The target is a cyclophilin-like domain-containing protein from Reinekea blandensis: MRRPLPIFALAVSLLLAASAWTQETLVMTQPQHLLLQFDGQEIAIELDESATVDSLLAALPLTLTFEDYAGKEKIAHPDIQWDTADAPAGYDPSVGDLTVFAPWGNLALFYGEQSYARGLVYLGKIVRGADQVSTLDQVAQVTLVLAP

The starting design was this 94-residue minibinder: DDDFDKVTVTKKNEVVVDLPPDTKLIVDLDGTETTLEYDEDDTEPDFVVVTNDDGVSLVAFLEDGEVVFTLPTTAGNANLDEDEEIPVYYRIEQ

Predicted complex (target, then binder):
Amino acid sequence: MRRPLPIFALAVSLLLAASAWTQETLVMTQPQHLLLQFDGQEIAIELDESATVDSLLAALPLTLTFEDYAGKEKIAHPDIQWDTADAPAGYDPSVGDLTVFAPWGNLALFYGEQSYARGLVYLGKIVRGADQVSTLDQVAQVTLVLAP
Amino acid sequence: DDDFDKVTVTKKNEVVVDLPPDTKLIVDLDGTETTLEYDEDDTEPDFVVVTNDDGVSLVAFLEDGEVVFTLPTTAGNANLDEDEEIPVYYRIEQ
Repeated sequence: MRRPLPIFALAVSLLLAASAWTQETLVMTQPQHLLLQFDGQEIAIELDESATVDSLLAALPLTLTFEDYAGKEKIAHPDIQWDTADAPAGYDPSVGDLTVFAPWGNLALFYGEQSYARGLVYLGKIVRGADQVSTLDQVAQVTLVLAP
Repeated sequence: DDDFDKVTVTKKNEVVVDLPPDTKLIVDLDGTETTLEYDEDDTEPDFVVVTNDDGVSLVAFLEDGEVVFTLPTTAGNANLDEDEEIPVYYRIEQ
């Protein structure tokens, strides 16, 4: 009897089709990563998809100096004209979030808890190197590049 | 006319005022002034920042004829107490 063969053949075909769709979708929607590189260290940030993120991407590569702010965030002041017209009115940041504060145009990488802030725009989140955030303001320059 | 209205802002609250189309808002923070203009033909969000001599920064956000006054917690206001009341004076001009 060849009943097991039709069932297995059908299941394999469905899995291959699902895999093809999943792989195509994953490639088309794969998030881009921003790399912060300094003193042989690297922080990787998974970027969101937005017009505000596109403003950052258009300015890369960057070399920035970070400073500590209020014991909660590391900030830098890139010379970027940010597109925030379609951004939400504000954001409630989590530890590890990369953001921009629209009124001043500064990047903020959060390592402490902060409440909702109007004008704060989410850019992405740390996915590797979170333990290196404490040293960002201890180096003269940090290089920001898009991961290959 | 130079008759200012007053609102009180903290880091924990937002204060909303209406701004009529084709007018401008004059904001005074402890003697430091700024202006926010509402052009009815411009639908993009807008904002202005005013920082007084004590380093207190106020942001006025304009969306759809509503102005929201806020004291941002991520900027120069880090040392401001959460409950500290900041008087903000404003008037509307044509």

The site centred on the target's Phe101, Ala102, Pro103 and Trp104, a largely nonpolar stretch, with Tyr69, Glu73, Asn106 and the loops carrying Ala89 and Arg118 around it. The binder laid a sheet against Pro103 and Arg118, while a loop reached Phe101, Trp104 and Tyr69. All structures and binding effects described here were computed, and none was measured. Every mutation was made in the binder, starting from the best design so far, which I call the parent.

The first design changed Ala75 to Leu, at a loop position that rested against the target's Trp104. With leucine swapped in, the protein ended up a weaker predicted binder. No reliable bound structure emerged, so I can only suggest that there was too little room for a bulky side chain.

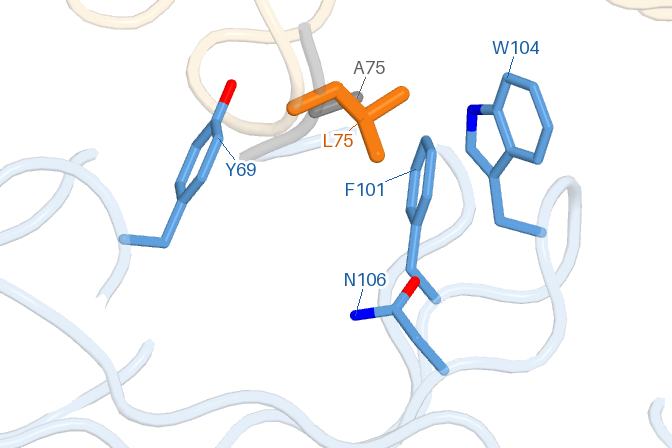
Ala75 to Leu, with the old side chain in gray, the new one in orange, and the target's Tyr69, Phe101, Trp104 and Asn106 in blue. Throughout, dashed lines are the polar contacts of just the one model drawn; some don't hold up in repeat predictions, and the text doesn't count them.

Next came Pro45 to Leu, in another loop, where the proline had no consistent contact with the target. This variant was expected to bind more strongly than the parent, and it became the new parent. Leu45 formed a backbone-to-backbone hydrogen bond with the target's Ala87 and lay against Ala87, Ala89 and Gly119. The binder also shifted: its Glu63 gained contact with the target's Ala89 and a salt bridge to Arg118, and its Thr74 hydrogen-bonded to the target's Trp104. Proline restricts the backbone and has no amide hydrogen, so replacing it probably helped the loop settle onto the target.

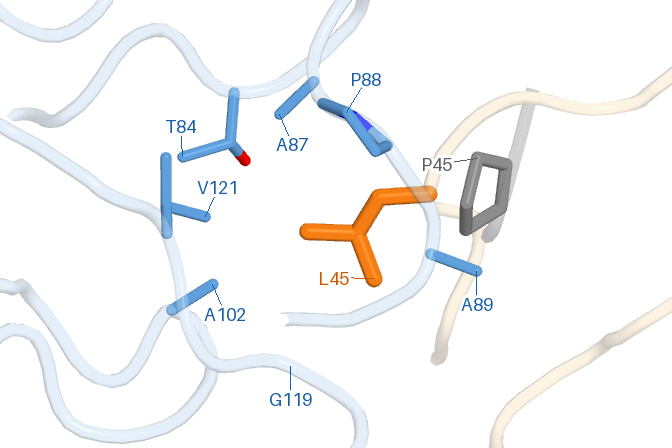
Pro45 to Leu near the target's Ala87, Ala89 and Gly119, with the old binder laid onto the new pose.

Glu14 to Lys was then paired with Phe47 to Met. Glu14 had formed a salt bridge with the target's Arg118, and Phe47 had covered the target's Ala102 and Pro103. Once both mutations were in the sequence, predicted affinity was far lower, and the binder could not be placed with confidence. Lysine beside arginine should be repulsive, and methionine lacks the flat ring that suits a proline surface, so either could have been responsible.

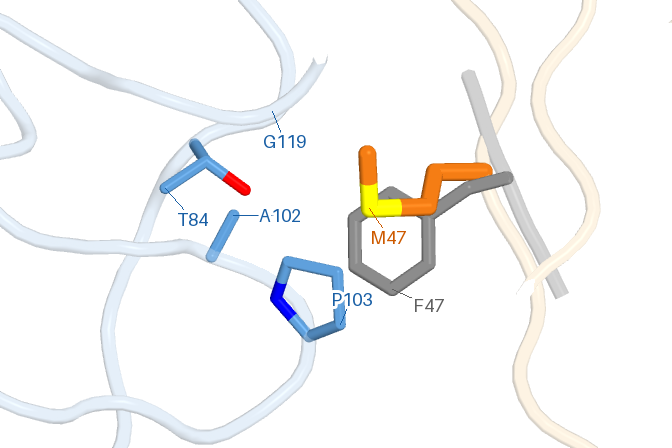
Phe47 to Met near the target's Ala102 and Pro103, with the variant laid onto the parent's pose.

Consider Phe47 to Pro, which changed only that strand residue over the target's Ala102 and Pro103. It greatly worsened computed binding and left no convincing complex. Proline both removed the ring and probably disturbed the strand's hydrogen bonding, so the result did not separate lost contact from damage to the fold.

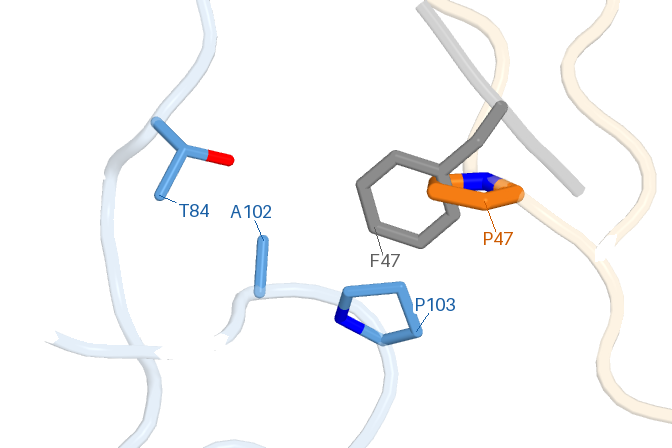
Phe47 to Pro beside the target's Thr84, Ala102 and Pro103.

Another design combined Phe61 to Gln with Glu63 to Pro. Phe61 had touched the target's Phe101, Pro103, Arg118 and Gly119, while Glu63 had touched the target's Ala89, hydrogen-bonded to Tyr116 and paired with Arg118. Engineered into the parent, these mutations sharply loosened modelled binding, and the binding mode became uncertain. Losing an aromatic contact, losing a salt bridge and putting proline in a strand were all plausible causes.

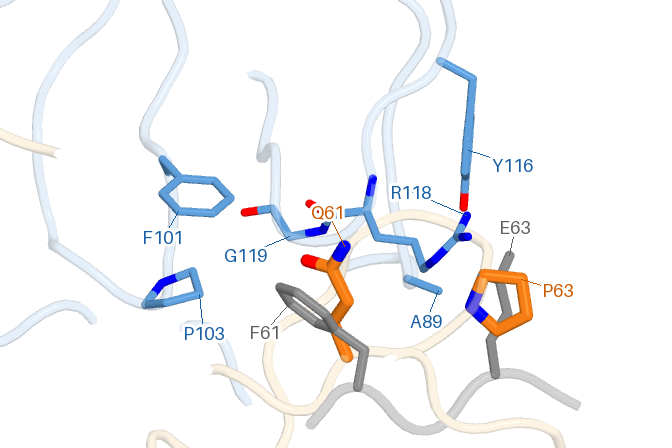
Phe61 to Gln and Glu63 to Pro, laid onto the parent's pose near the target's Pro103, Tyr116 and Arg118.

Glu14 to Phe came together with Leu45 to Asn, replacing a salt-bridge partner of the target's Arg118 and the residue lying against the target's Ala87, Ala89 and Gly119. The predicted verdict was a badly impaired binder. There was no trustworthy structure to inspect, but the pair removed a complementary charge and put a polar amide at a nonpolar contact, and either might have been costly.

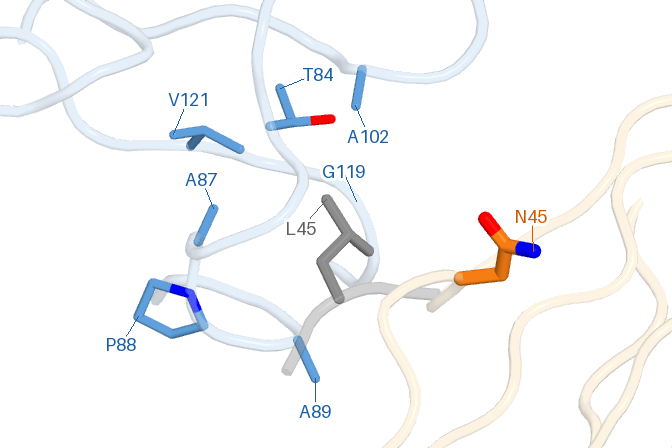
Leu45 to Asn, laid onto the parent's pose near the target's Ala87, Ala89 and Gly119.

Val49 to Pro altered a strand residue that touched the target's Pro103 and Trp104. With proline swapped in, the design came out weaker in the prediction. Pro49 only grazed Trp104, and the binder's Leu45 lost its hydrogen bond to the target's Ala87 and its packing with Ala87 and Ala89. New contacts from the binder's Thr70, Thr73 and Thr74 to the target's Arg118, Gln114 and Phe101, respectively, did not compensate. Valine favors strands, and it probably supported the sheet as well as covering Pro103.

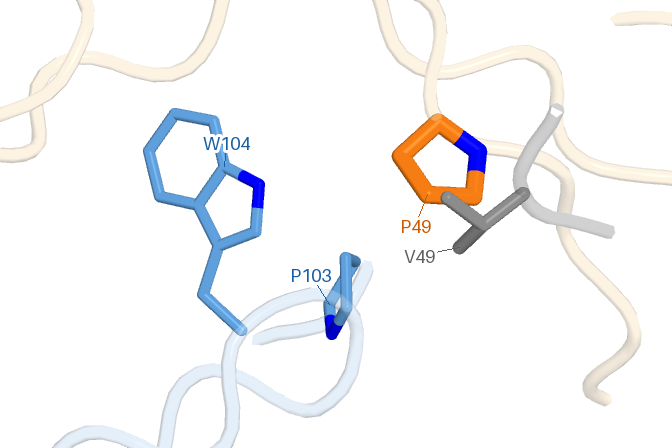
Val49 to Pro beside the target's Pro103 and Trp104.

Phe61 to Leu replaced the ring that sat among the target's Phe101, Pro103, Arg118 and Gly119. The variant was expected to show much weaker binding than the parent, and it had no well-defined docked position. Hydrophobicity alone was apparently not enough here. A broad aromatic face can lie against proline and arginine in a way that a smaller, branched side chain cannot.

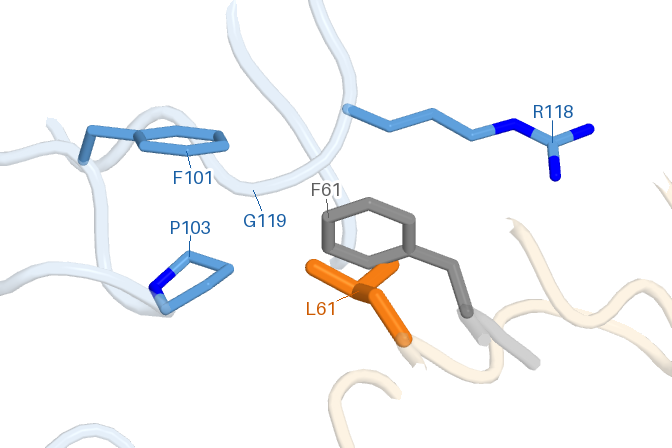
Phe61 to Leu among the target's Phe101, Pro103, Arg118 and Gly119.

Leu45 to Met was tried with Ala75 to Ser. Leu45 had engaged the target's Ala87, Ala89 and Gly119, and Ala75 had touched the target's Trp104. Once these were in the sequence, computed affinity was far higher, and both were carried forward. The binder shifted, leaving Met45 against the target's Thr84 and Gly119 without the hydrogen bond to Ala87. Ser75 made backbone hydrogen bonds with the target's Glu73 and Trp104, plus further hydrogen bonds to Glu73 and Asn106. The binder's Gly76 and Ala78 gained backbone hydrogen bonds to the target's Tyr69, with Ala78 also resting on it, while its Thr73 and Thr74 lost their bonds to the target's Tyr69 and Trp104. Serine plausibly fitted where leucine had not and satisfied nearby polar groups, though this design alone could not divide the credit.

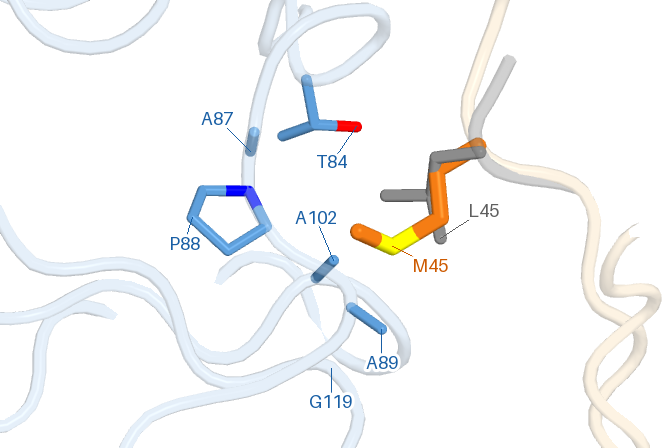
Leu45 to Met near the target's Thr84, Ala89 and Gly119, with the old binder laid onto the new pose.

Now consider Phe61 to Leu in this new parent, where the ring contacted the target's Pro103, Arg118 and Gly119. It again severely worsened predicted binding and gave no dependable complex. The new hydrogen bonds in the loop evidently could not substitute for the aromatic contact on the sheet.

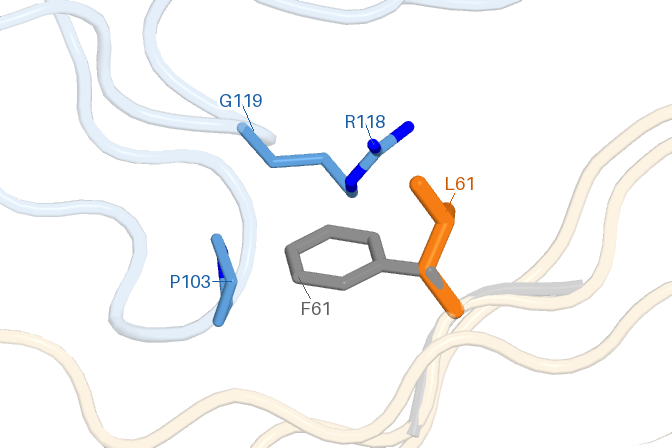
Phe61 to Leu, laid onto the parent's pose beside the target's Pro103, Arg118 and Gly119.

The next design joined Val68 to Asp with Thr74 to Asn. Val68 had leaned on the target's Arg118, and Thr74 on the target's Phe101. Built into the parent, the pair greatly loosened computed binding, with no clear bound arrangement. An aspartate near arginine might look attractive, but both mutations removed nonpolar contact surface, and aspartate is also poorly suited to strands. Their separate effects remained unknown.

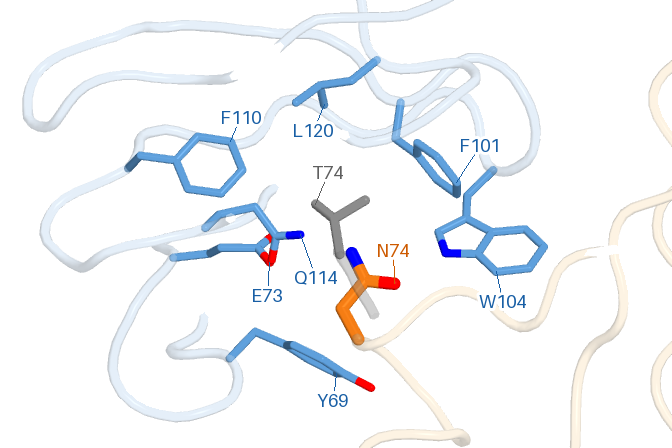
Thr74 to Asn, laid onto the parent's pose near the target's Glu73, Phe101 and Gln114.

Glu44 to Ile changed a loop residue that only brushed the target's Ala85. The computed verdict was a strongly impaired binder, for which no reliable placement was found. So slight a contact did not explain so large a loss.

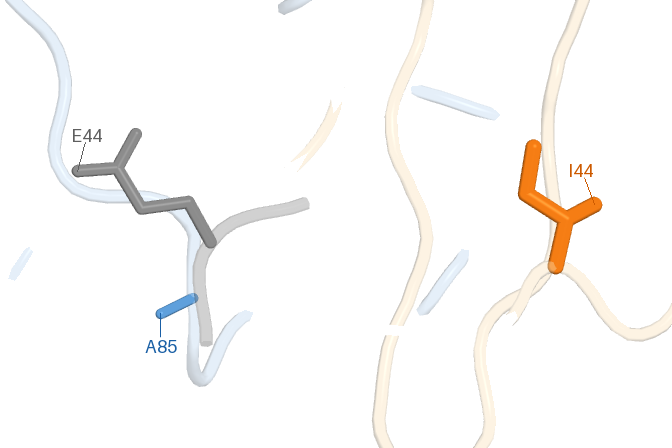
Glu44 to Ile, laid onto the parent's pose near the target's Ala85.

Glu63 to Gln kept the shape but removed the charge of a residue that formed a salt bridge with the target's Arg118. With glutamine swapped in, the binder ended up weaker in the prediction. Gln63 made only glancing contact with the target's Ala89, and the salt bridge was gone. Such a conservative change suggested that the negative charge itself was useful.

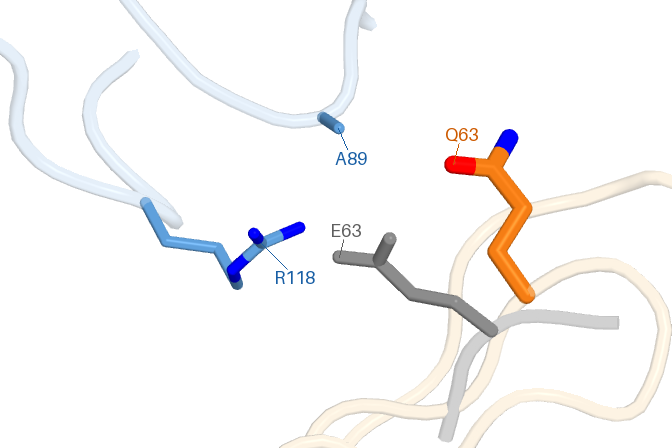
Glu63 to Gln beside the target's Ala89 and Arg118.

Val49 to Met lengthened the side chain touching the target's Pro103 and Trp104. This variant was expected to bind far more weakly than the parent. Met49 still touched both residues, so the contacts offered no explanation. Taken with the proline result, it may mean that this position preferred a compact, beta-branched side chain.

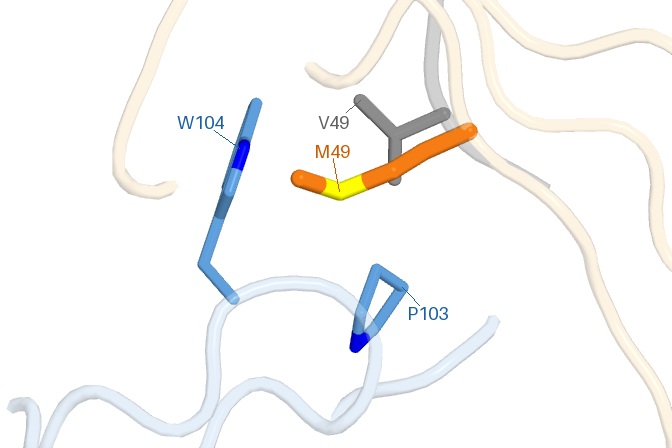
Val49 to Met beside the target's Pro103 and Trp104.

Gly76 to Leu added a side chain where glycine had made a backbone hydrogen bond to the target's Tyr69. Once leucine was in the sequence, modelled affinity was higher, and this design became the parent. Leu76 kept the hydrogen bond and nestled against the target's Phe101 and Trp104. The binder's Ser75 gained contact with the same rings, and its Glu14 with the target's Arg118, while its Val49, Ser57 and Val59 lost contact with Trp104. Covering the aromatic patch from the loop probably outweighed those losses.

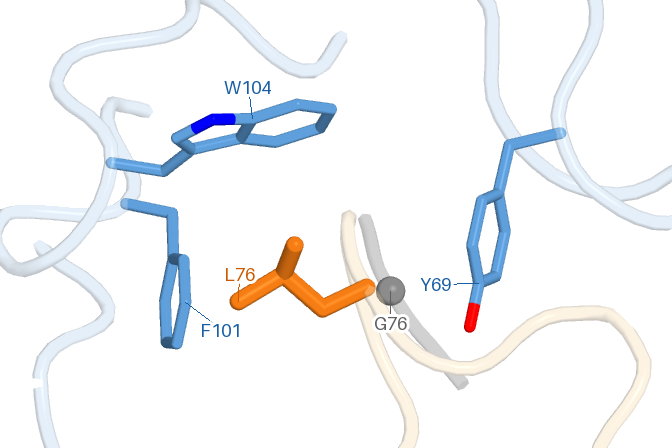
Gly76 to Leu beside the target's Tyr69, Phe101 and Trp104.

Then take Met45 to Leu, a reversal at a position that by now rested on the target's Ala89. It left predicted binding about the same, so methionine stayed. Leu45 just skimmed the target's Thr84, Pro88 and Ala89. The two residues seemed interchangeable in this background, which pointed to Ser75 as the likelier source of the earlier joint gain.

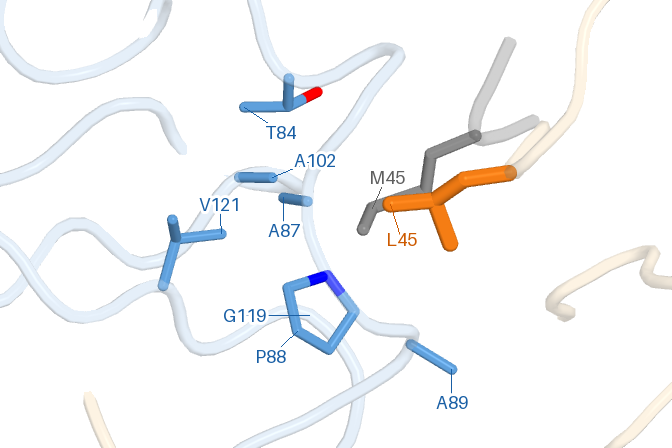
Met45 to Leu near the target's Thr84, Pro88 and Ala89.

Met45 to Leu was also combined with Thr74 to Ile. Met45 had touched the target's Ala89, while Thr74 had hydrogen-bonded to the target's Glu73 and lain against Phe101. Engineered into the parent, these mutations greatly loosened predicted binding. Leu45 made only faint contacts, whereas Ile74 reached the target's Phe101, Phe110, Gln114 and Ala117 but lost the bond to Glu73. The binder's Thr73 lost its backbone hydrogen bond to the target's Lys72, and its Ser75 gave up contact with Phe101 while gaining a bond to Glu73. Since Met45 to Leu alone had been neutral, isoleucine was the likely cause, perhaps because extra packing could not replace threonine's hydroxyl.

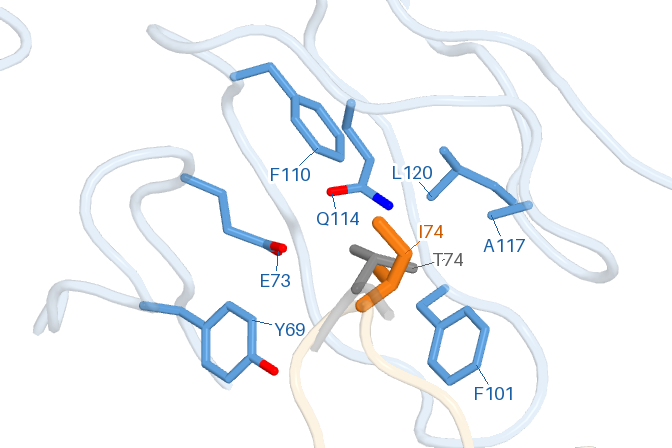
Thr74 to Ile among the target's Glu73, Phe101, Phe110, Gln114 and Ala117.

Ser57 to Asn was paired with Thr74 to Ile. Ser57 had no persistent contact in the parent, and Thr74 engaged the target's Glu73 and Phe101. The predicted verdict was a heavily impaired binder. Asn57 scarcely reached the target's Trp104, and Ile74 made the same contacts as before, adding the target's Leu120. The changes at the binder's Thr73 and Ser75 recurred, and its Ala78 gained a backbone hydrogen bond to the target's Tyr69. Asn57 was never tested alone, but the repeated pattern suggested that isoleucine disturbed the loop's polar contacts.

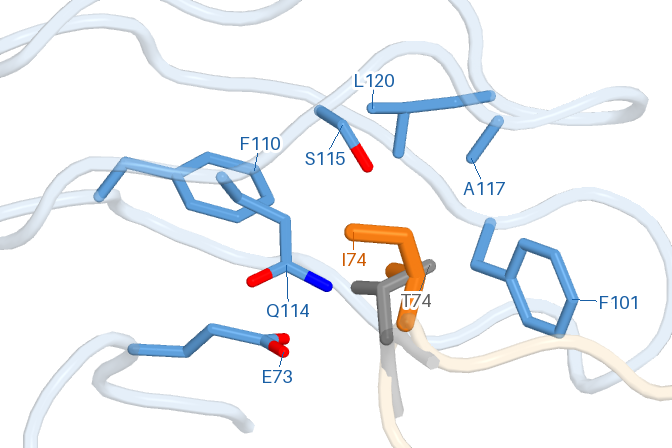
Thr74 to Ile among the target's Glu73, Phe101, Phe110, Ala117 and Leu120.

The best design overall carried Pro45 to Met, Ala75 to Ser and Gly76 to Leu. It had a confidently modelled interface and was predicted to bind far better than the start.

Its sequence was: DDDFDKVTVTKKNEVVVDLPPDTKLIVDLDGTETTLEYDEDDTEMDFVVVTNDDGVSLVAFLEDGEVVFTLPTTSLNANLDEDEEIPVYYRIEQ

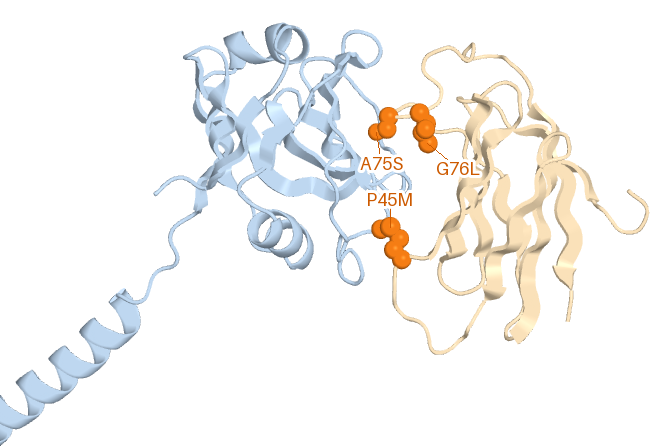
The final complex, with the target in pale blue, the binder in pale orange and the side chains that differ from the start as orange spheres.

For this target, the predictions favored a nonpolar sheet face over the target's Pro103, built from the binder's Phe47, Val49, Val59 and Phe61. The evidence was clearest for an aromatic ring at 61 and a compact valine at 49. Around the target's Arg118, they favored a negative charge at binder position 63, with the binder's Glu14 and Val68 also in contact, although those were only ever changed alongside other residues.

In the binder's loops, the predictions favored methionine or leucine at 45, small hydroxyl-bearing residues at 74 and 75 to meet the target's Glu73 and Asn106, and leucine at 76 over the target's Phe101 and Trp104. They argued against proline in the contacting strands, bulky nonpolar side chains at 74 or 75, and isoleucine in place of Glu44, even though that glutamate hardly reached the target.